Scientist: The target is the sulfurtransferase TusA, a small sulfur-carrying protein, and the binder is a nanobody.

Target: MKKIFEKKRNILDLRGLYCPDVVSSLRKTMRNIKNGDIILVISDDISIKQDIQYFCNFMGHNILDYHDKYIPFRYLLKRGSSTIT

Starting nanobody: QVQLVESGGGLVQAGGSLRLSCAASGFTVSTKPMYWYRQAPGKEREWVAAIYPRGGSTRYADSVKGRFTISRDNAKNTVYLQMNSLKPEDTAVYYCNVWIIDSDNSDEDYWGQGTQVTVSA

Predicted complex (target, then binder):
């Protein structure tokens, strides 16, 4: 992932965690940041790709970038304008 | 500065054992996820094992599960890969890796020079 001239990103490092702790941590973290905030999510759990895709689709968050060919898996997300906090 | 130095590779007969070492400097191994990868000639680098901070939980690739054990010695700032029941298909250069992430700066992917493991029939 490449740093550009943007706002400081949040980090959610989930390496060493397994489902369902991965999903609950992601949900909690996304509730506690502001709309438009950027977060880097990191996990070694292969299932995180599907979880992030479902979560972002249903909650209205954007996946800006990702690296998912080998661990550590990395997803750069942007919090969407959700009415649920 | 972050540096990783692998050692312990060599030539071994199938069924044998080797223990690889990864001596780290510039950071504390107990505070970061640490990885072993390997690369056989003509193949892409593949993940082998991981060890995590606190509690020391571990993960293994299916191809090595039950045969390889990753561990660390915090006093020596060193990560190990114990390789048992070695097979010719384990022949590769083995690399130690850490990926250090900073919220304000670019993340950095650090690799050692590698150590050759050759398993003969």
């Amino acid at each position: 992932m490449k740093k550009i001239f943007e706002k400081k990103r949040n980090i959610l490092d989930l390496r060493g965690l397994y489902c369902p702790d991965v999903v609950s941590s992601l949900r909690k973290t996304m509730r506690n940041i502001k709309n438009g905030d950027i977060i880097l999510v990191i996990s070694d759990d292969i299932s995180i790709k599907q979880d992030i895709q479902y979560f972002c689709n249903f909650m209205g968050h954007n996946i800006l970038d990702y690296h998912d060919k080998y661990i550590p898996f990395r997803y750069l997300l942007k919090r969407g304008s959700s009415t649920i906090t | 500065q972050v540096q990783l130095v692998e050692s312990g590779g060599g030539l071994v007969q199938a069924g044998g054992s080797l223990r690889l070492s990864c001596a780290a400097s510039g950071f504390t191994v107990s505070t970061k996820p640490m990885y072993w990868y390997r690369q056989a000639p003509g193949k892409e680098r593949e993940w082998v094992a991981a060890i995590y901070p606190r509690g020391g939980s571990t993960r293994y690739a299916d191809s090595v599960k039950g045969r390889f054990t990753i561990s660390r010695d915090n006093a020596k700032n060193t990560v190990y890969l114990q390789m048992n029941s070695l097979k010719p298909e384990d022949t590769a250069v083995y690399y130690c890796n850490v990926w250090i992430i900073d919220s304000d700066n670019s993340d950095e992917d650090y690799w050692g020079q590698g150590t050759q493991v050759t398993v003969s029939a």

Numbering runs sequentially along each chain, with no antibody scheme. Where is the site?

Colleague: It spans target strand residues I11, I42 and R74 and loop residues including R15, G16, D44, I71 and P72. All three CDRs, the nanobody's binding loops, reach it, as do framework residues Y37 and W47. Every structure and outcome here is computed rather than measured.

Scientist: The first round makes P33F and Y35F in CDR1, S57T in CDR2 and D107K in CDR3. Binder P33 rests on target R15, while Y35 hydrogen-bonds to R15 and D44 and packs against D44, I71 and P72. S57 grazes target G16, and D107 grazes R9. Do these replacements compromise binding relative to the start?

Colleague: Yes, severely, in the prediction. No reliable pose emerges. Losing the hydroxyl of Y35 may matter, but the four replacements can't be separated.

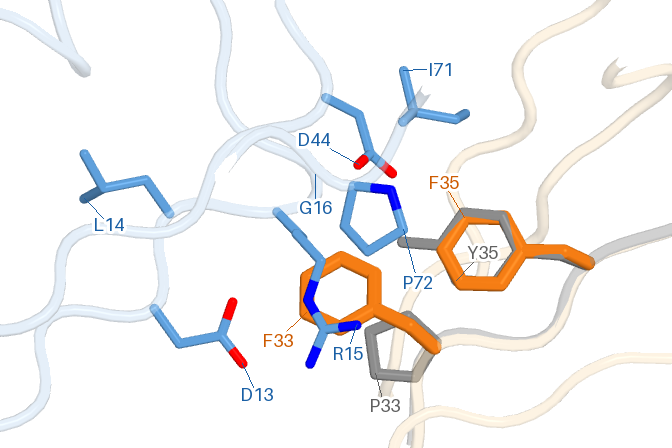
Y35F and P33F overlaid on the earlier pose near target R15 and D44, with old side chains gray, new ones orange and target residues blue. In every panel, a dashed line is a polar contact in that particular model; a bond that most other predictions lack is treated as absent in the text.

Scientist: Binder I101, in CDR3, lies against target I11 and I42. Where does I101V stand relative to the start?

Colleague: Predicted to be about level, so isoleucine stays. Valine keeps I11 and gives up I42, suggesting that this particular contact is dispensable.

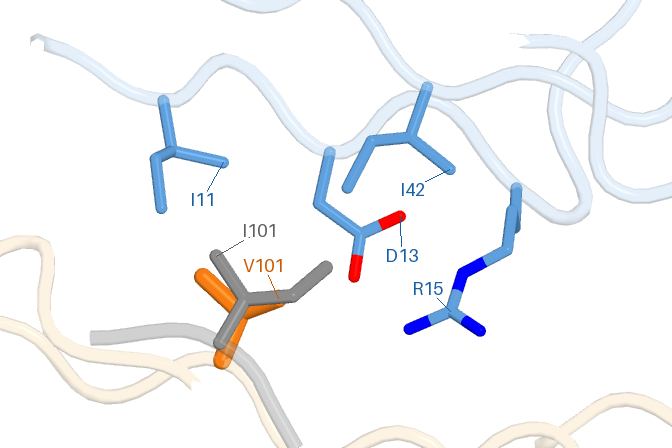
I101V near target I11 and I42, with the old binder overlaid on the new pose.

Scientist: Binder D104, also in CDR3, has no lasting target contact. Is D104G worth synthesizing for tighter binding?

Colleague: Probably not; predicted binding looks unchanged, and we keep aspartate. Glycine makes no lasting contact either, so there seems little to gain or lose.

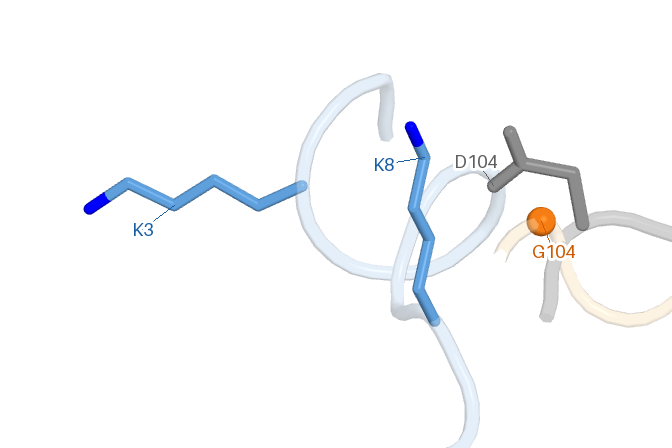
D104G with target K3 and K8.

Scientist: Next come K32D in CDR1, G56D in CDR2, and W99L and S106Y in CDR3. Only W99 has steady contacts, with target I42 and R74. Would these tighten or loosen the grip?

Colleague: Tighten it, by prediction, and all four enter the working design. Binder L99 keeps those contacts and adds target R15 and P72, Y106 lies against R9, and the backbone of D104 bonds to that of R9. Neither new aspartate has a steady contact. Broader CDR3 packing may explain the gain, though no single replacement can be credited.

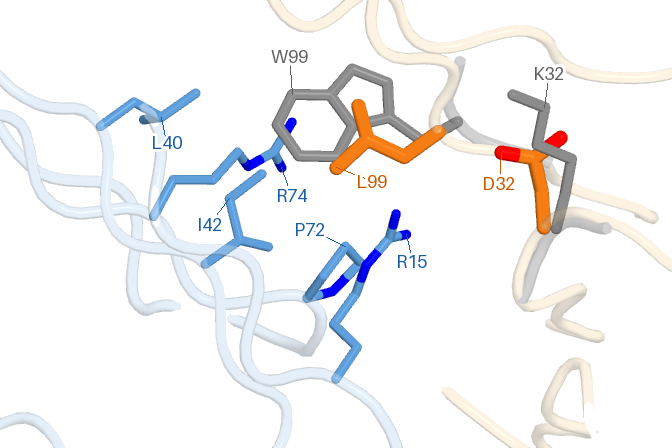
W99L and K32D with target R15, I42, P72 and R74.

Scientist: Binder D107 now forms salt bridges with target R9 and R74 and packs against L40 and R74. If D107E were made, would binding suffer?

Colleague: Yes, it is expected to, so the working design stands. Glutamate retains R9 and L40 but loses R74, and binder D104 loses its backbone bond. The charge is the same, so the extra length may fit poorly in this loop arrangement.

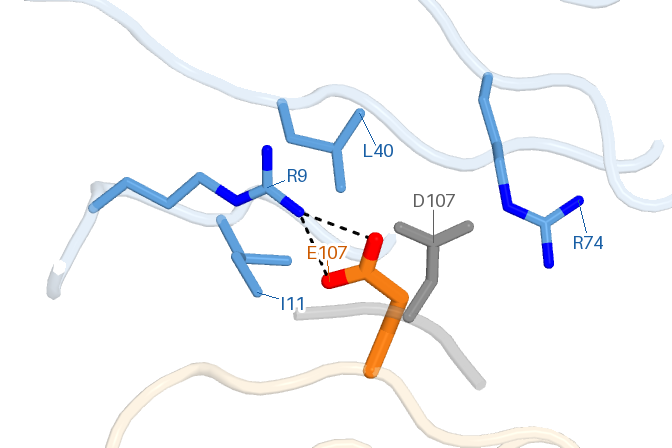
D107E with target R9, L40 and R74.

Scientist: Were the binder to carry both D107E and P33S, replacing that same aspartate and the proline resting on target R15, how would it fare?

Colleague: Likely better than the working design, according to the prediction, and both are carried forward. Binder S33 still touches target R15. E107 bridges to R9 and packs against L40 and R74, while Y106 reaches K3 and the K7 backbone. Only P33S distinguishes this from the previous round, so it helps in this setting, though its own contacts don't explain why.

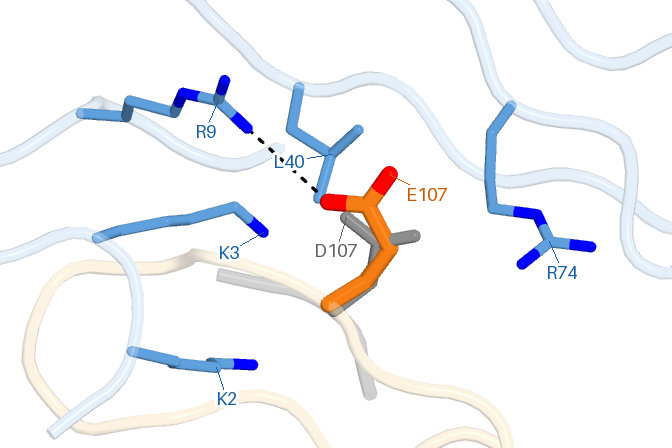
D107E with target K3, R9, L40 and R74.

Scientist: Now Y35F, Y52I, S103K and E107S. Binder Y35 and E107 sit as described. Y52, in CDR2, packs against target R15, G16 and D44 and hydrogen-bonds to D44; S103, in CDR3, brushes K8. Do these compromise binding?

Colleague: Yes, the predicted loss is large, with no dependable pose. Removing both tyrosine hydroxyls near target D44 and a salt bridge could each contribute.

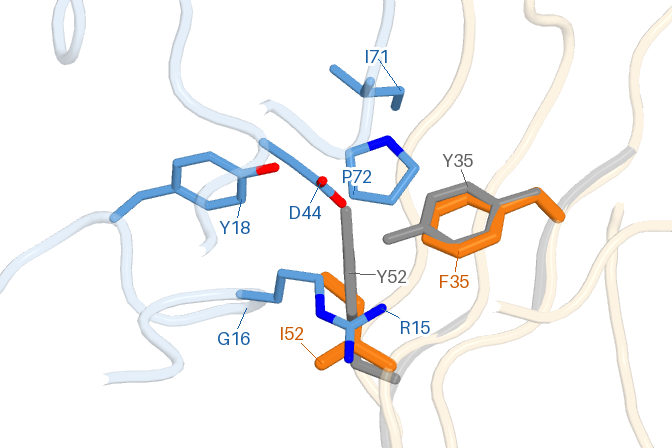
Y35F and Y52I overlaid on the earlier pose near target R15, G16 and D44.

Scientist: Where does S33G with Y35E stand? Both old residues contact target R15, and Y35 also holds D44, I71 and P72.

Colleague: Far behind the working design in the prediction, with no trustworthy pose. Glutamate would remove the ring and bring negative charge near target D44, though the glycine may contribute too.

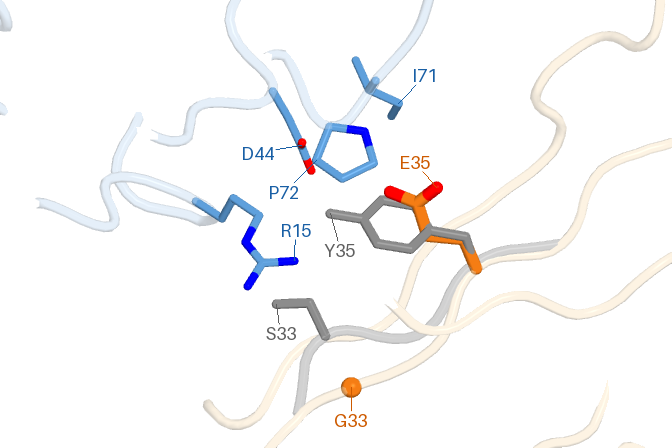
Y35E and S33G overlaid on the earlier pose near target R15, D44, I71 and P72.

Scientist: Is Y35G alone, at that same position between target R15, D44, I71 and P72, worth synthesizing?

Colleague: No, it is predicted to bind far worse, and the pose becomes uncertain. This isolates binder Y35, whose combination of ring packing and hydrogen bonding seems to anchor the interface.

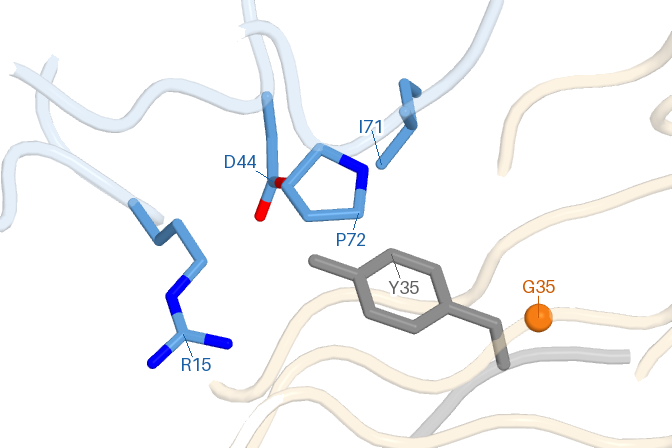
Y35G with target R15, D44, I71 and P72.

Scientist: Take Y52H with N105D. Binder Y52 meets target R15, G16 and D44. N105, in CDR3, packs against R9 and I11 and hydrogen-bonds to the R9 backbone. Tighter or looser?

Colleague: Much looser, as modelled. Histidine keeps target G16 and D44 but loses R15. Binder D105 bonds to R9 through its own backbone but loses its packing, and D104 and Y106 lose bonds to the target backbone. Either replacement could be responsible.

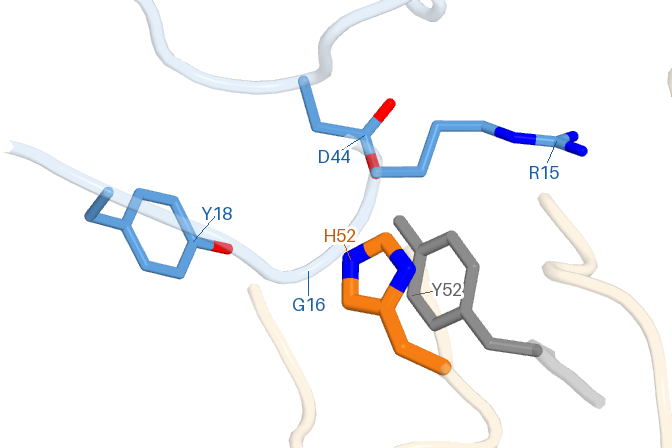
Y52H with target R15, G16 and D44.

Scientist: Next are Y52S, L99A, D104S and Y106W. Binder Y52 is as before, and L99 touches target I42, P72 and R74. D104 touches K8 and pairs backbones with R9. Y106 packs against K3, E6 and R9, bonding to E6 and the K7 backbone. Would binding suffer?

Colleague: Yes, heavily, by prediction. Binder S52 only skims target G16, and A99 packs against P72 alone, with a backbone bond to R15. S104 has no steady contact, and W106 just grazes R9 and I11. Contacts thin out at all four positions, so the cost may be shared.

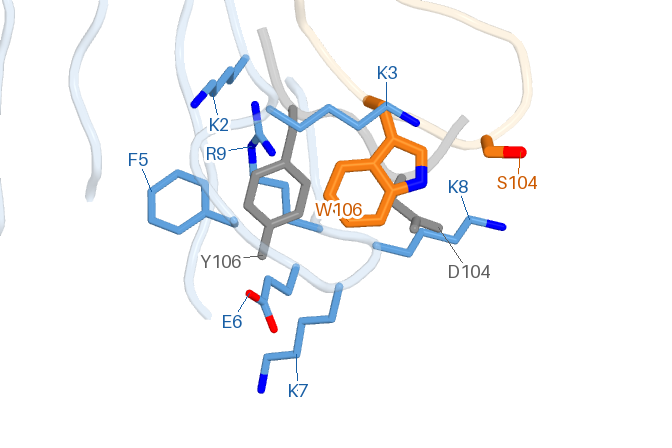
Y106W and D104S with target K3, E6, K7, K8 and R9.

Scientist: Binder I101 lies against target I11 and I42, and S103 brushes K8. How would I101F with S103D fare?

Colleague: It is predicted to do worse than the working design. Phenylalanine adds target L40, and D103 still only brushes K8. But binder L99 loses I42 and E107 loses L40, so the larger ring may crowd its neighbors, although its effect isn't isolated.

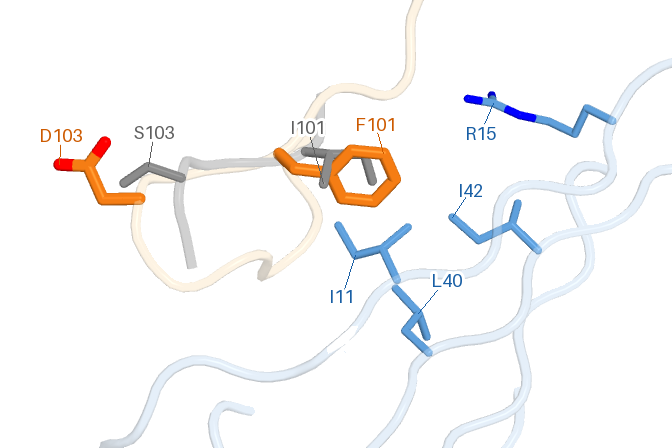
I101F and S103D with target I11, L40 and I42.

Scientist: Consider Y35R, R59Y, N105K and Y106L. Binder R59, in CDR2, hydrogen-bonds to the backbone of target D44. Y35 holds the R15 and D44 region, N105 holds R9 and I11, and Y106 lies along K3, E6, K7 and R9. Do these compromise binding?

Colleague: Yes, greatly, in the prediction, leaving no credible pose. Losing Y35 might suffice, and the new positive charges near target R15 and R9 could add repulsion.

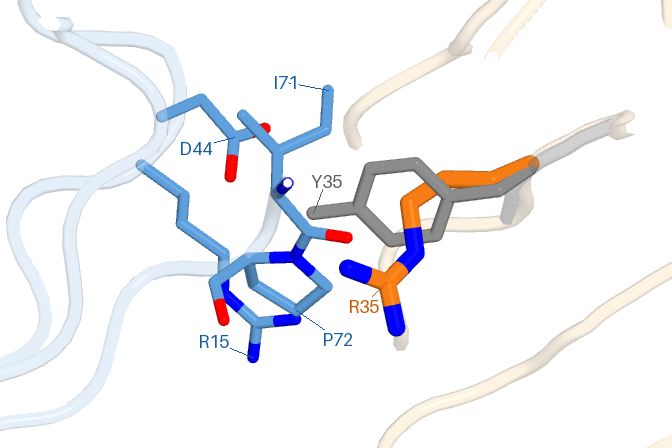
Y35R overlaid on the earlier pose near target R15, D44, I71 and P72.

Scientist: Where do Y35W, Y52W, R59K and I101L together stand? The first three old residues all bond to target D44, and I101 touches I11 and I42.

Colleague: Predicted far behind, without a settled pose. Tryptophan is aromatic, but it is bulkier and lacks tyrosine's hydroxyl, so it may fit poorly. The individual effects remain unknown.

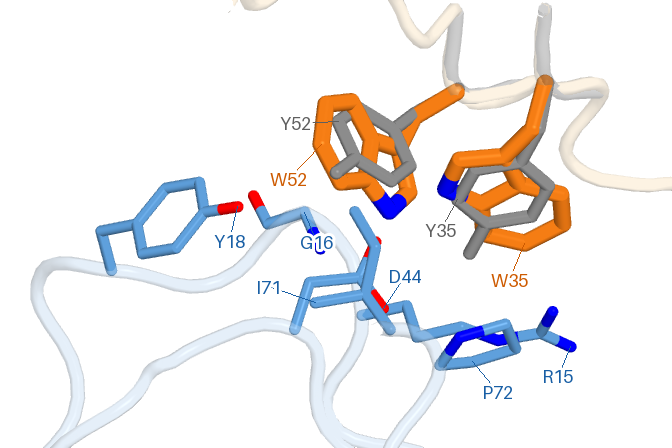
Y35W and Y52W overlaid on the earlier pose near target R15, G16 and D44.

Scientist: Is N105D alone worth synthesizing? The asparagine packs against target R9 and I11 and bonds to the R9 backbone.

Colleague: No, its predicted binding is far worse. Aspartate still touches R9 but loses I11 and the hydrogen bond, and binder D104 and Y106 lose their bonds to the target backbone. Asparagine's amide can donate a hydrogen bond where aspartate cannot, which may steady the loop. This replacement could account for the earlier loss with Y52H, leaving histidine's effect unresolved.

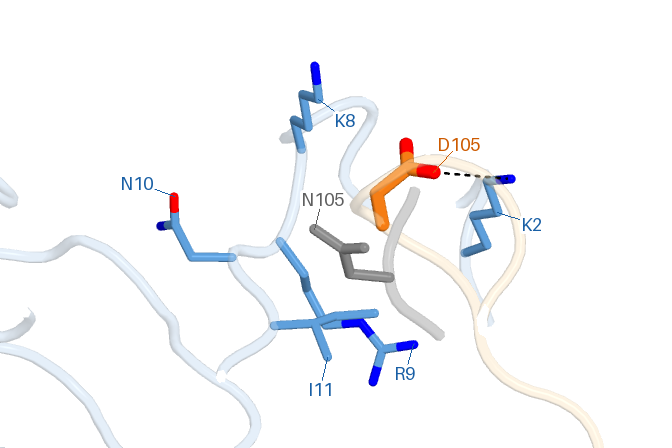
N105D with target K8, R9 and I11.

Scientist: Binder L99 packs against target I42, P72 and R74. Would L99Y tighten or loosen the grip?

Colleague: It is predicted to tighten it, and joins the working design. Tyrosine keeps the same partners, but the pose shifts. Binder I101 trades target I42 for I4, the D102 backbone bonds to R9, and N105 pairs backbones with I4, while D104 lets go of K8 and R9. The gain may come from this resettling of CDR3.

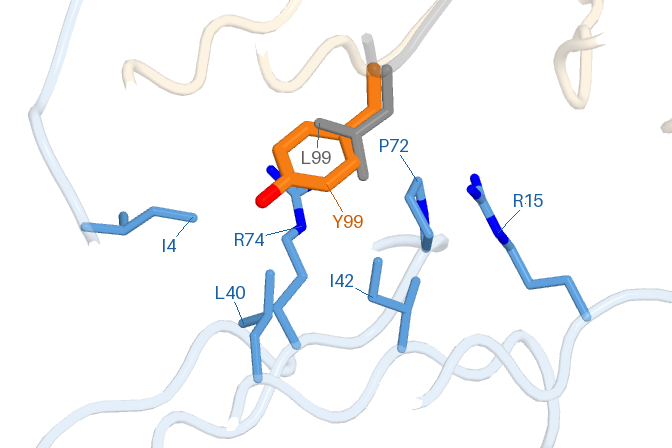
L99Y with target I4, I42, P72 and R74.

Scientist: Which design is best overall?

Colleague: That one, carrying K32D, P33S, G56D, W99Y, S106Y and D107E. It is predicted to bind far better than the start, with a confidently modelled interface.

Final nanobody: QVQLVESGGGLVQAGGSLRLSCAASGFTVSTDSMYWYRQAPGKEREWVAAIYPRGDSTRYADSVKGRFTISRDNAKNTVYLQMNSLKPEDTAVYYCNVYIIDSDNYEEDYWGQGTQVTVSA

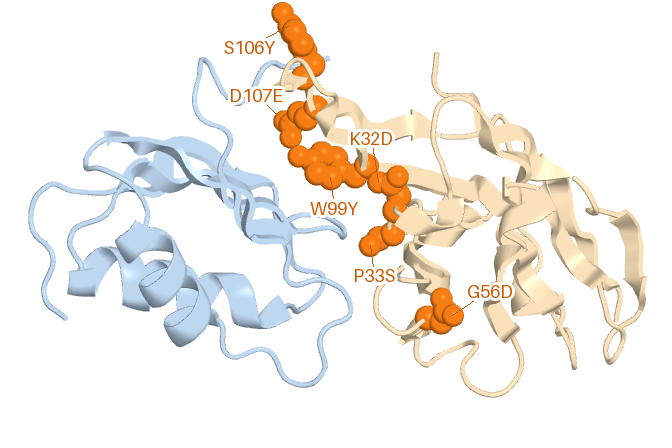
The final complex, target pale blue and binder pale orange, with side chains that differ from the start as orange spheres.

Scientist: So what does this target want from a binder?

Colleague: The predictions favor tyrosine at binder 35, bonding to target R15 and D44 and packing against I71 and P72. Every variant replacing it loses a reliable pose, though only glycine appears alone. They also favor keeping Y52 beside it, with less certainty because it never changes alone.

In CDR3, they favor tyrosine over leucine at 99, against target I42, P72 and R74, an aliphatic residue at 101, and asparagine at 105 near R9. In the final model, binder Y106 and E107 lie along the target's N-terminus, and D109 forms a salt bridge with R74. Glutamate at 107 is favored only alongside S33.

They argue against replacing Y35, putting aspartate at 105 and, more tentatively, adding bulk at 101. A charge that complements this basic surface seems insufficient if it costs the hydrogen bonds holding the loop in place.